# Design review: a minibinder for a Bdellovibrionales BFN domain protein

The target is a BFN domain-containing protein from unclassified Bdellovibrionales, or possibly one domain of it.

Target sequence: MTTLGLQLTNKSEWIEMFPFGVAMGVNNVRPVMIFKDKAGKRVLPVWLSHMDAGLAVVQANSIYVRGTRSEGMPHEISFQILETLGIEIEKCLFKAVKGNHQYVDLHFKSKKEEKKLPKGLNKLEARADDAISFCMRSGCRFYATVDYIERSRVLEGEIVGMQVSRAEGANPHPYIN

Starting binder, 68 residues: MKKARIEFEGGEVKVFVDGKEDKNSIVFVLYPLESETPFEDRKAVKEMPYEEYEEAIKNNIIILVEAE

Co-folded model of the target and the binder:
């Protein structure tokens, strides 16, 4: 008998997460970026500042409505600086929850393998609520552990599960805890 | 039959129960990043049975309504 659960549910395992959509709530509450794993089975809510959510929306409109990846994009000056220095974001790791805030580690790399990064730029800790649109523009990959995804539900304090309701009407499935 | 009606228009989310606005902050409307519709033009209207809405509120479950 295999111990399938132990092999498939390692809580320290890093899962690639993909930004899926922006959720807007009642009474101008803080927006949430919804990340999903590739199969769409794990969902990670990431609370954004109103500004960062707005930047993410502007970026999405630029890419998917206008069909451009550079014209009218937020963070333009920052990315011009990175390009001039030959630096890019390698990955964004959802690292920690401190107080009531989610944090990420941004990992940078030199575009030329033999070039060294400036001191202090190989890893940069940032609050997630201000970092997501920047990372999305870069096209870097996002990662979270199974443990972090599970703990992020508890962080929200009032969120113990997530439900999706679609336009076709009836909700035949029970709510998920 | 009692229903909750969730509306999104122009970046504003409202929930109505029997025509009366409910300002519950756990209801979110999810708009996918990949869409040919500009965000400012997106609109969602969803109804769900009140019992399901109330169960989510009671258990602190965030309600995500996906706009298609």
């Amino acid at each position: 008998m295999t111990t399938l659960g132990l092999q498939l549910t390692n809580k320290s395992e890093w899962i690639e997460m993909f930004p899926f959509g922006v959720a807007m709530g009642v009474n101008n509450v803080r927006p949430v970026m919804i990340f999903k794993d590739k199969a769409g089975k794990r969902v990670l809510p990431v609370w954004l500042s109103h500004m960062d959510a707005g930047l993410a929306v502007v970026q999405a409109n630029s890419i998917y409505v206008r069909g451009t990846r550079s014209e009218g994009m937020p963070h333009e000056i920052s990315f011009q600086i990175l390009e001039t220095l030959g630096i890019e974001i390698e990955k964004c790791l959802f690292k920690a929850v401190k107080g009531n805030h989610q944090y990420v580690d941004l990992h940078f790399k030199s575009k030329k393998e033999e070039k060294k990064l400036p001191k202090g730029l190989n890893k940069l800790e940032a609050r997630a609520d201000d970092a997501i649109s920047f990372c999305m523009r870069s096209g870097c990959r996002f990662y979270a552990t199974v443990d972090y995804i599970e703990r992020s539900r508890v962080l929200e304090g009032e969120i113990v599960g997530m439900q999706v309701s679609r336009a076709e009407g009836a909700n035949p499935h029970p709510y998920i805890n | 039959m009692k229903k909750a009606r969730i509306e999104f228009e122009g970046g504003e989310v409202k929930v109505f129960v029997d025509g009366k606005e409910d300002k519950n902050s756990i209801v979110f409307v999810l708009y996918p990043l990949e869409s040919e519709t500009p965000f400012e033009d997106r609109k969602a209207v969803k109804e769900m049975p009140y019992e399901e809405y109330e169960e989510a509120i009671k258990n602190n479950i965030i309600i995500l309504v996906e706009a298609e």

The site includes the target's strand from Pro19 to Met24, helical residues around Ala60, and an extended stretch from Glu158 to Glu168. All structures, gains, losses and neutral results here are computed estimates, not measurements. Each trial mutates the current lead, initially the starting binder.

## Trial 1

Once leucine 30 to tyrosine and leucine 33 to tyrosine are introduced, the binder is predicted to grip far more loosely than the current lead. Both leucines lie against target Phe20 and Gly21, and binder Leu33 also reaches target Met33, Ala60 and Met136. The variant cannot be placed reliably, perhaps because tyrosine is too bulky or polar for this surface.

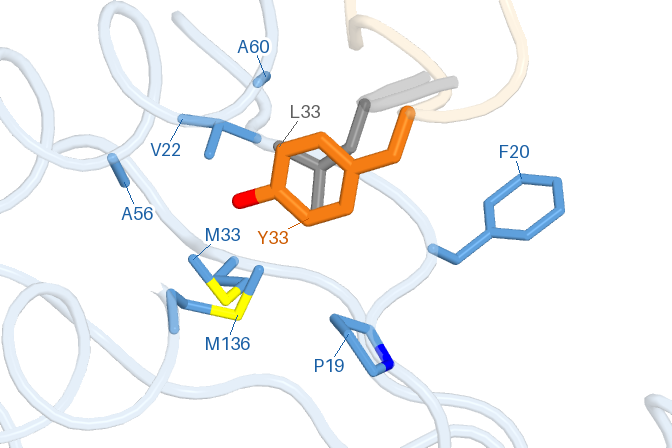
Leucine 33 to tyrosine, with the old side chain gray, the new one orange, and target residues including Phe20, Met33 and Met136 blue. These views use one predicted model apiece and draw its polar contacts as dashes; the text follows the consensus of the predictions, so the two can differ.

## Trial 2

Lysine 46 to tyrosine with glutamate 52 to tryptophan: a much worse binder is expected. Binder Lys46 hydrogen-bonds to the backbone of target Arg166, while binder Glu52 has no steady partner. No dependable complex emerges, and either mutation could be responsible.

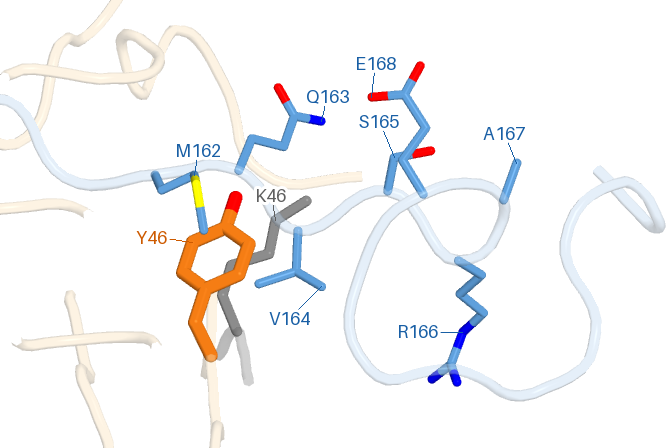
Lysine 46 to tyrosine beside target Met162 through Glu168.

## Trial 3

Under evaluation are asparagine 24 to serine and tyrosine 31 to aspartate, and predicted binding is far looser. Binder Asn24 grazes target Val26, and binder Tyr31 pairs with target Val22 through backbone hydrogen bonding. The variant's placement is uncertain. Aspartate, a poor strand former, may undermine that pairing.

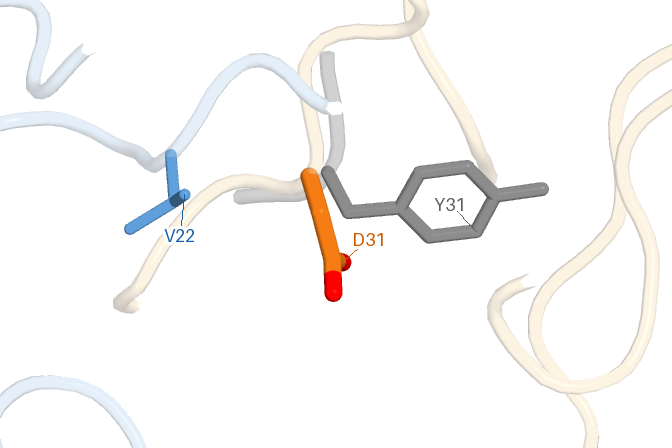
Tyrosine 31 to aspartate beside target Val22.

## Trial 4

In the presence of proline 32 to histidine and glutamate 34 to aspartate, modeled binding appears greatly diminished. The positions still touch target Phe20 and Tyr64, respectively, but the binder shifts. Its Leu30 loses target Val22 and Ile34, and its Pro38 loses target Val65, suggesting that the original residues help position their neighbors.

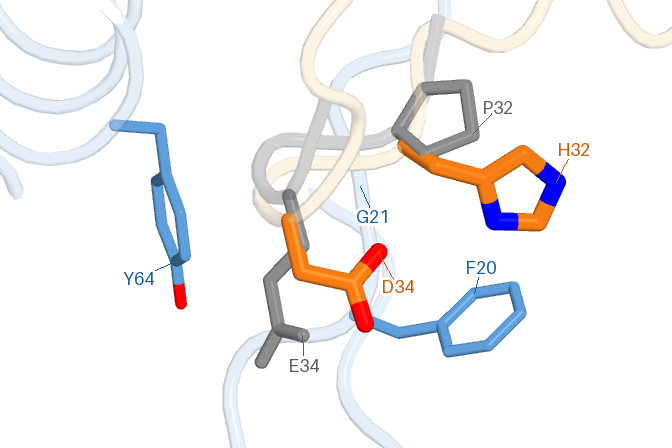
Proline 32 to histidine and glutamate 34 to aspartate with target Phe20, Gly21 and Tyr64.

## Trial 5

When alanine 4 to valine and tyrosine 31 to phenylalanine are modeled, the complex is stabilized, and both carry forward. Position 4 has no steady target contact either way, and position 31 keeps its backbone bond to target Val22. Binder Asn60 gains a hydrogen bond to target Glu158's backbone. Valine's preference for strands or removal of the hydroxyl may help, but the local contacts do not explain the gain.

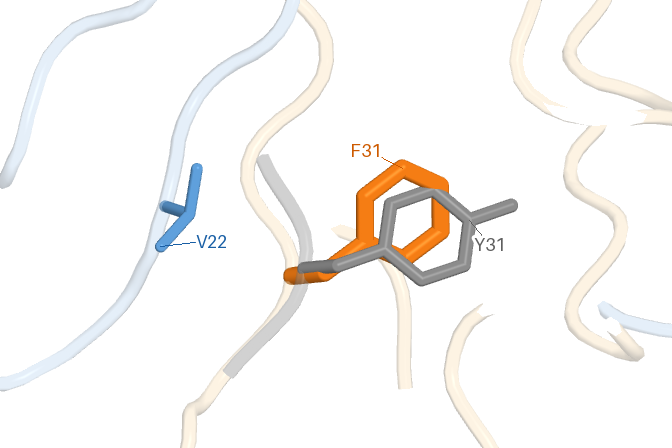
Tyrosine 31 to phenylalanine beside target Val22.

## Trial 6

Once valine 29 to isoleucine and lysine 43 to histidine are introduced, the expected grip roughly matches that of the current lead, which stays. Position 29 still pairs with target Met24, a backbone interaction either side chain allows. Position 43 gives up only glancing contact with target Ala170 and Asn171.

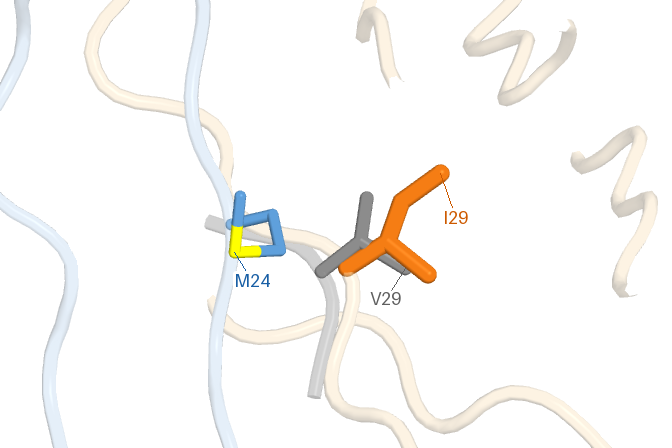
Valine 29 to isoleucine beside target Met24.

## Trial 7

Leucine 33 to isoleucine with isoleucine 62 to proline: the prediction is a much worse binder. Position 33 retains most of its partners. Binder Ile62 rests against target Trp47, Ile159 and Met162 and pairs with the backbone of target Gly161 and Gln163, whereas proline meets only target Val160 in a shifted complex. Proline lacks an amide hydrogen, which plausibly breaks the pairing.

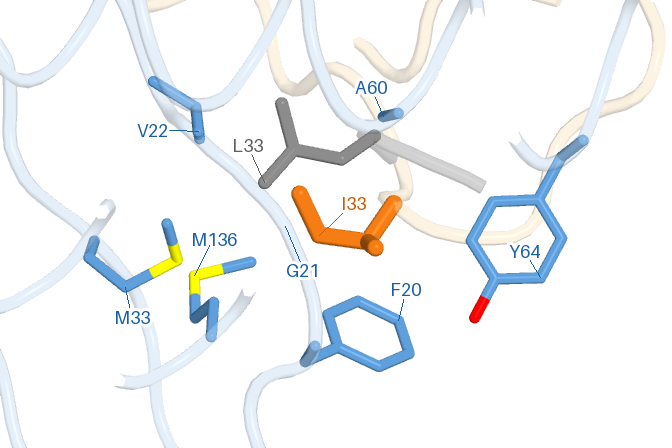
Leucine 33 to isoleucine near target Phe20, Met33 and Tyr64, with the old binder overlaid on the new pose.

## Trial 8

The mutations assessed are valine 45 to serine and alanine 67 to valine, and predicted binding is about as tight as before, so neither is kept. Position 45 loses its backbone bond to target Glu168, and position 67 still just brushes target Ala167. New contacts, including binder Phe28 with target Trp47, may compensate.

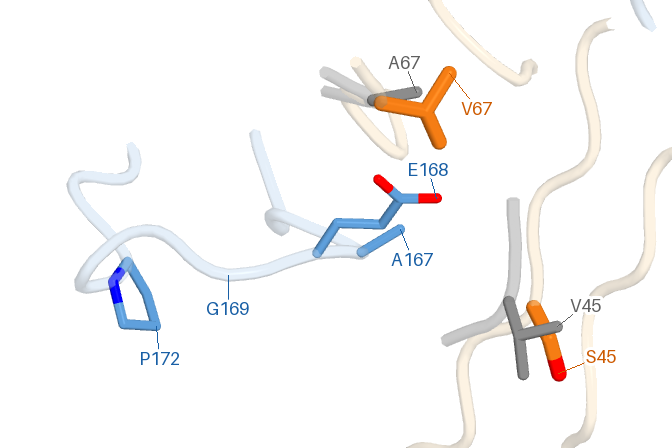
Valine 45 to serine and alanine 67 to valine near target Ala167, Glu168, Gly169 and Pro172.

## Trial 9

With glutamate 12 to lysine and phenylalanine 31 to leucine present, computed binding appears enhanced, and both join the current lead. Neither residue at position 12 steadily touches the target, and position 31 remains paired with target Val22. Binder Leu64 gains contact with target Val164, but nothing at the mutated positions accounts for the improvement.

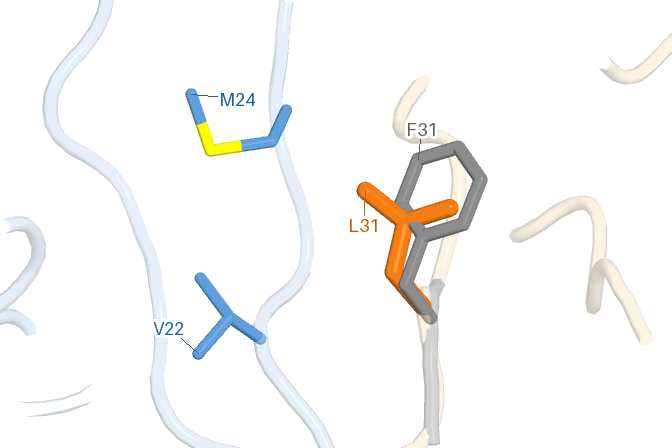
Phenylalanine 31 to leucine with target Val22 and Met24.

## Trial 10

When valine 45 to serine and isoleucine 61 to lysine are modeled, the complex is destabilized. Position 45 releases target Glu168, and position 61 releases target Gly161, Met162 and Gln163. The binder shifts, and its Asn60 and Ile62 lose backbone pairing. Since the same serine is tolerated in trial 8, the lysine is the likelier cause.

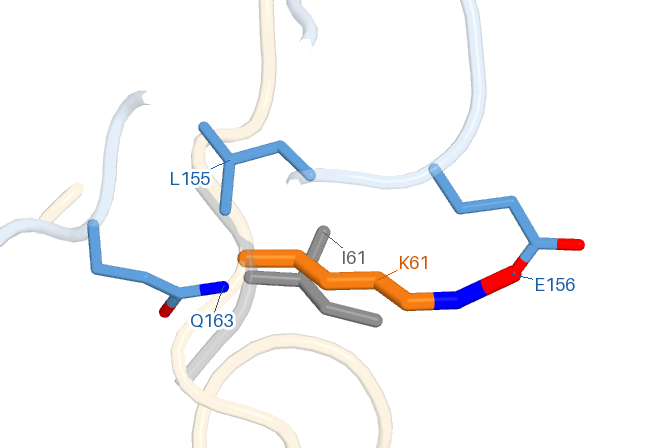
Isoleucine 61 to lysine with target Leu155, Glu156 and Gln163, the old binder overlaid on the new pose.

## Trial 11

Once valine 13 to serine and valine 45 to leucine are in place, the binder is predicted to hold about as tightly as the current lead, and neither is adopted. Serine trades packing against target Met24 for a hydrogen bond to its backbone, perhaps an even exchange. Leucine preserves the backbone bond to target Glu168.

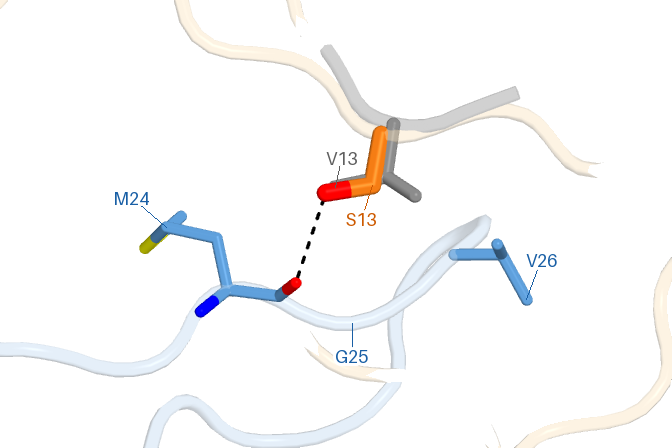
Valine 13 to serine beside target Met24, Gly25 and Val26.

## Trial 12

Phenylalanine 28 to leucine with glutamate 47 to isoleucine: expected binding is far worse. Binder Phe28 covers target Ala23, Met24, Gly25, Val29 and Val32, and binder Glu47's backbone bonds to target Glu168. No trustworthy arrangement results. Leucine may underfill the ring's nonpolar patch, though the mutations are not separated.

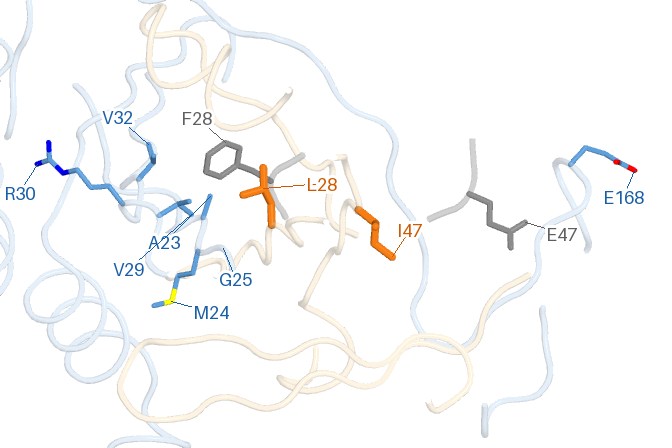
Phenylalanine 28 to leucine and glutamate 47 to isoleucine with target residues including Met24, Val32 and Glu168.

## Trial 13

Here the test is threonine 37 to proline with proline 38 to lysine, and the computed grip is far looser. Both positions lose target Val65, which the threonine only skims. Binder Glu34 and Phe39 also lose target Tyr64 and Met24, respectively, so moving the proline probably reshapes the loop.

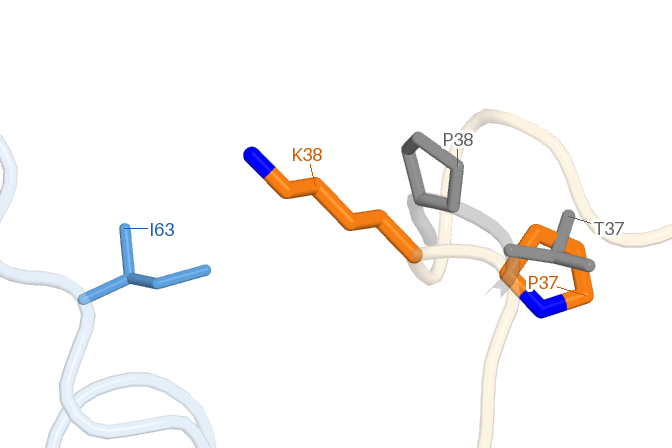
Threonine 37 to proline and proline 38 to lysine near target Ile63, with the old binder overlaid on the new pose.

## Trial 14

In the presence of valine 45 to leucine and glutamate 47 to arginine, predicted binding is sharply diminished. Both original residues bond through their backbones to target Glu168, while the variant has no reliable placement. The same leucine is tolerated in trial 11, which casts suspicion on the arginine, though backbone contacts do not say why.

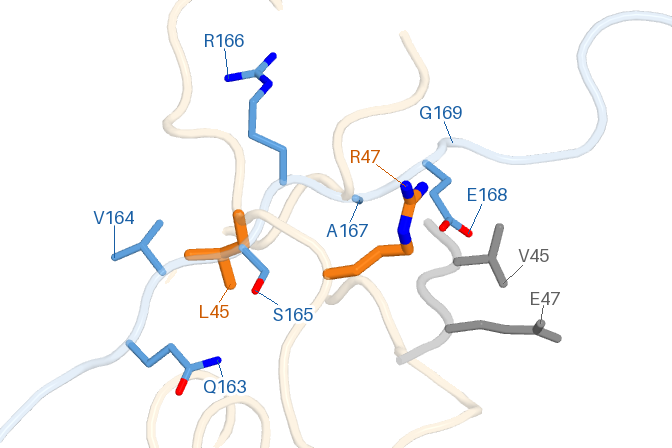
Valine 45 to leucine and glutamate 47 to arginine along target Gln163 through Gly169, with the variant overlaid on the earlier pose.

## Trial 15

When valine 29 to leucine and isoleucine 63 to tryptophan are modeled, the complex is less stable. Position 29 stays paired with target Met24, and position 63 moves its faint contact from target Gln163 to Ser165. The cost may lie elsewhere, as binder Asn60 loses its backbone bond to target Val160 and binder Pro32 leaves target Phe20.

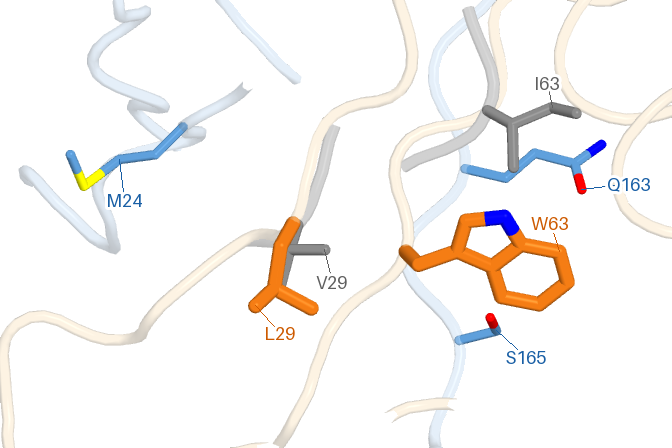
Valine 29 to leucine and isoleucine 63 to tryptophan with target Met24, Gln163 and Ser165.

## Trial 16

Once leucine 33 to lysine and leucine 64 to isoleucine are introduced, the binder is expected to grip far more loosely than the current lead. It docks differently. Position 33 leaves its nonpolar pocket for the backbone of target Val154 and Glu156, and position 64 pairs with target Met24 instead of Gln163 and Ser165. The cost of burying lysine's charge could explain this.

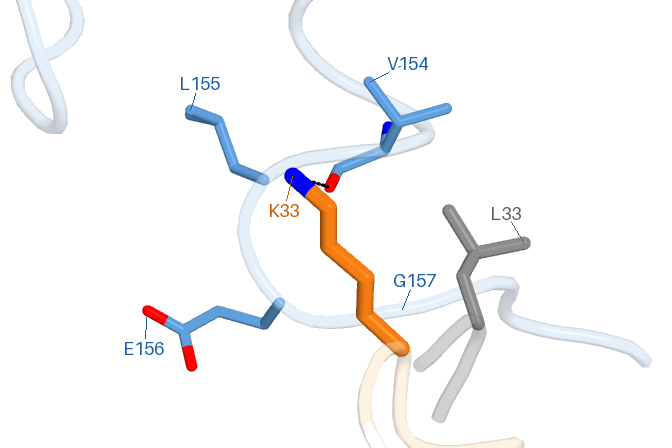
Leucine 33 to lysine near target Val154 through Gly157, with the old binder overlaid on the new pose.

## The final design

The best design comes from trial 9 and is predicted to bind far better than the start. Its net mutations are alanine 4 to valine, glutamate 12 to lysine and tyrosine 31 to leucine.

Final sequence: MKKVRIEFEGGKVKVFVDGKEDKNSIVFVLLPLESETPFEDRKAVKEMPYEEYEEAIKNNIIILVEAE

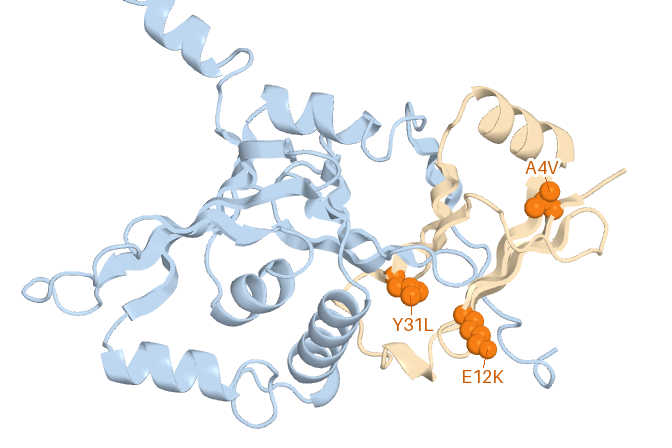
The final complex, with the target pale blue, the binder pale orange, and side chains that differ from the start as orange spheres.

## What this target wants

The predictions favor backbone pairing along two target segments: binder positions 29, 31 and 33 against target Phe20 to Met24, and binder positions 60, 62, 64 and 66 against target Val160 to Ala167. Nonpolar side chains support this pairing, notably binder Phe28, Leu30, Leu33, Ile61 and Ile62. Both gains include a nonpolar replacement at binder position 31, although each comes with another mutation. Binder positions 13 and 45 tolerate some variation.

The predictions also favor keeping binder Pro32, Pro38 and Glu47. With the caution that all mutations come in pairs, they argue against tyrosine at binder position 30 or 33, charge at 31, 33 or 61, and proline at 62.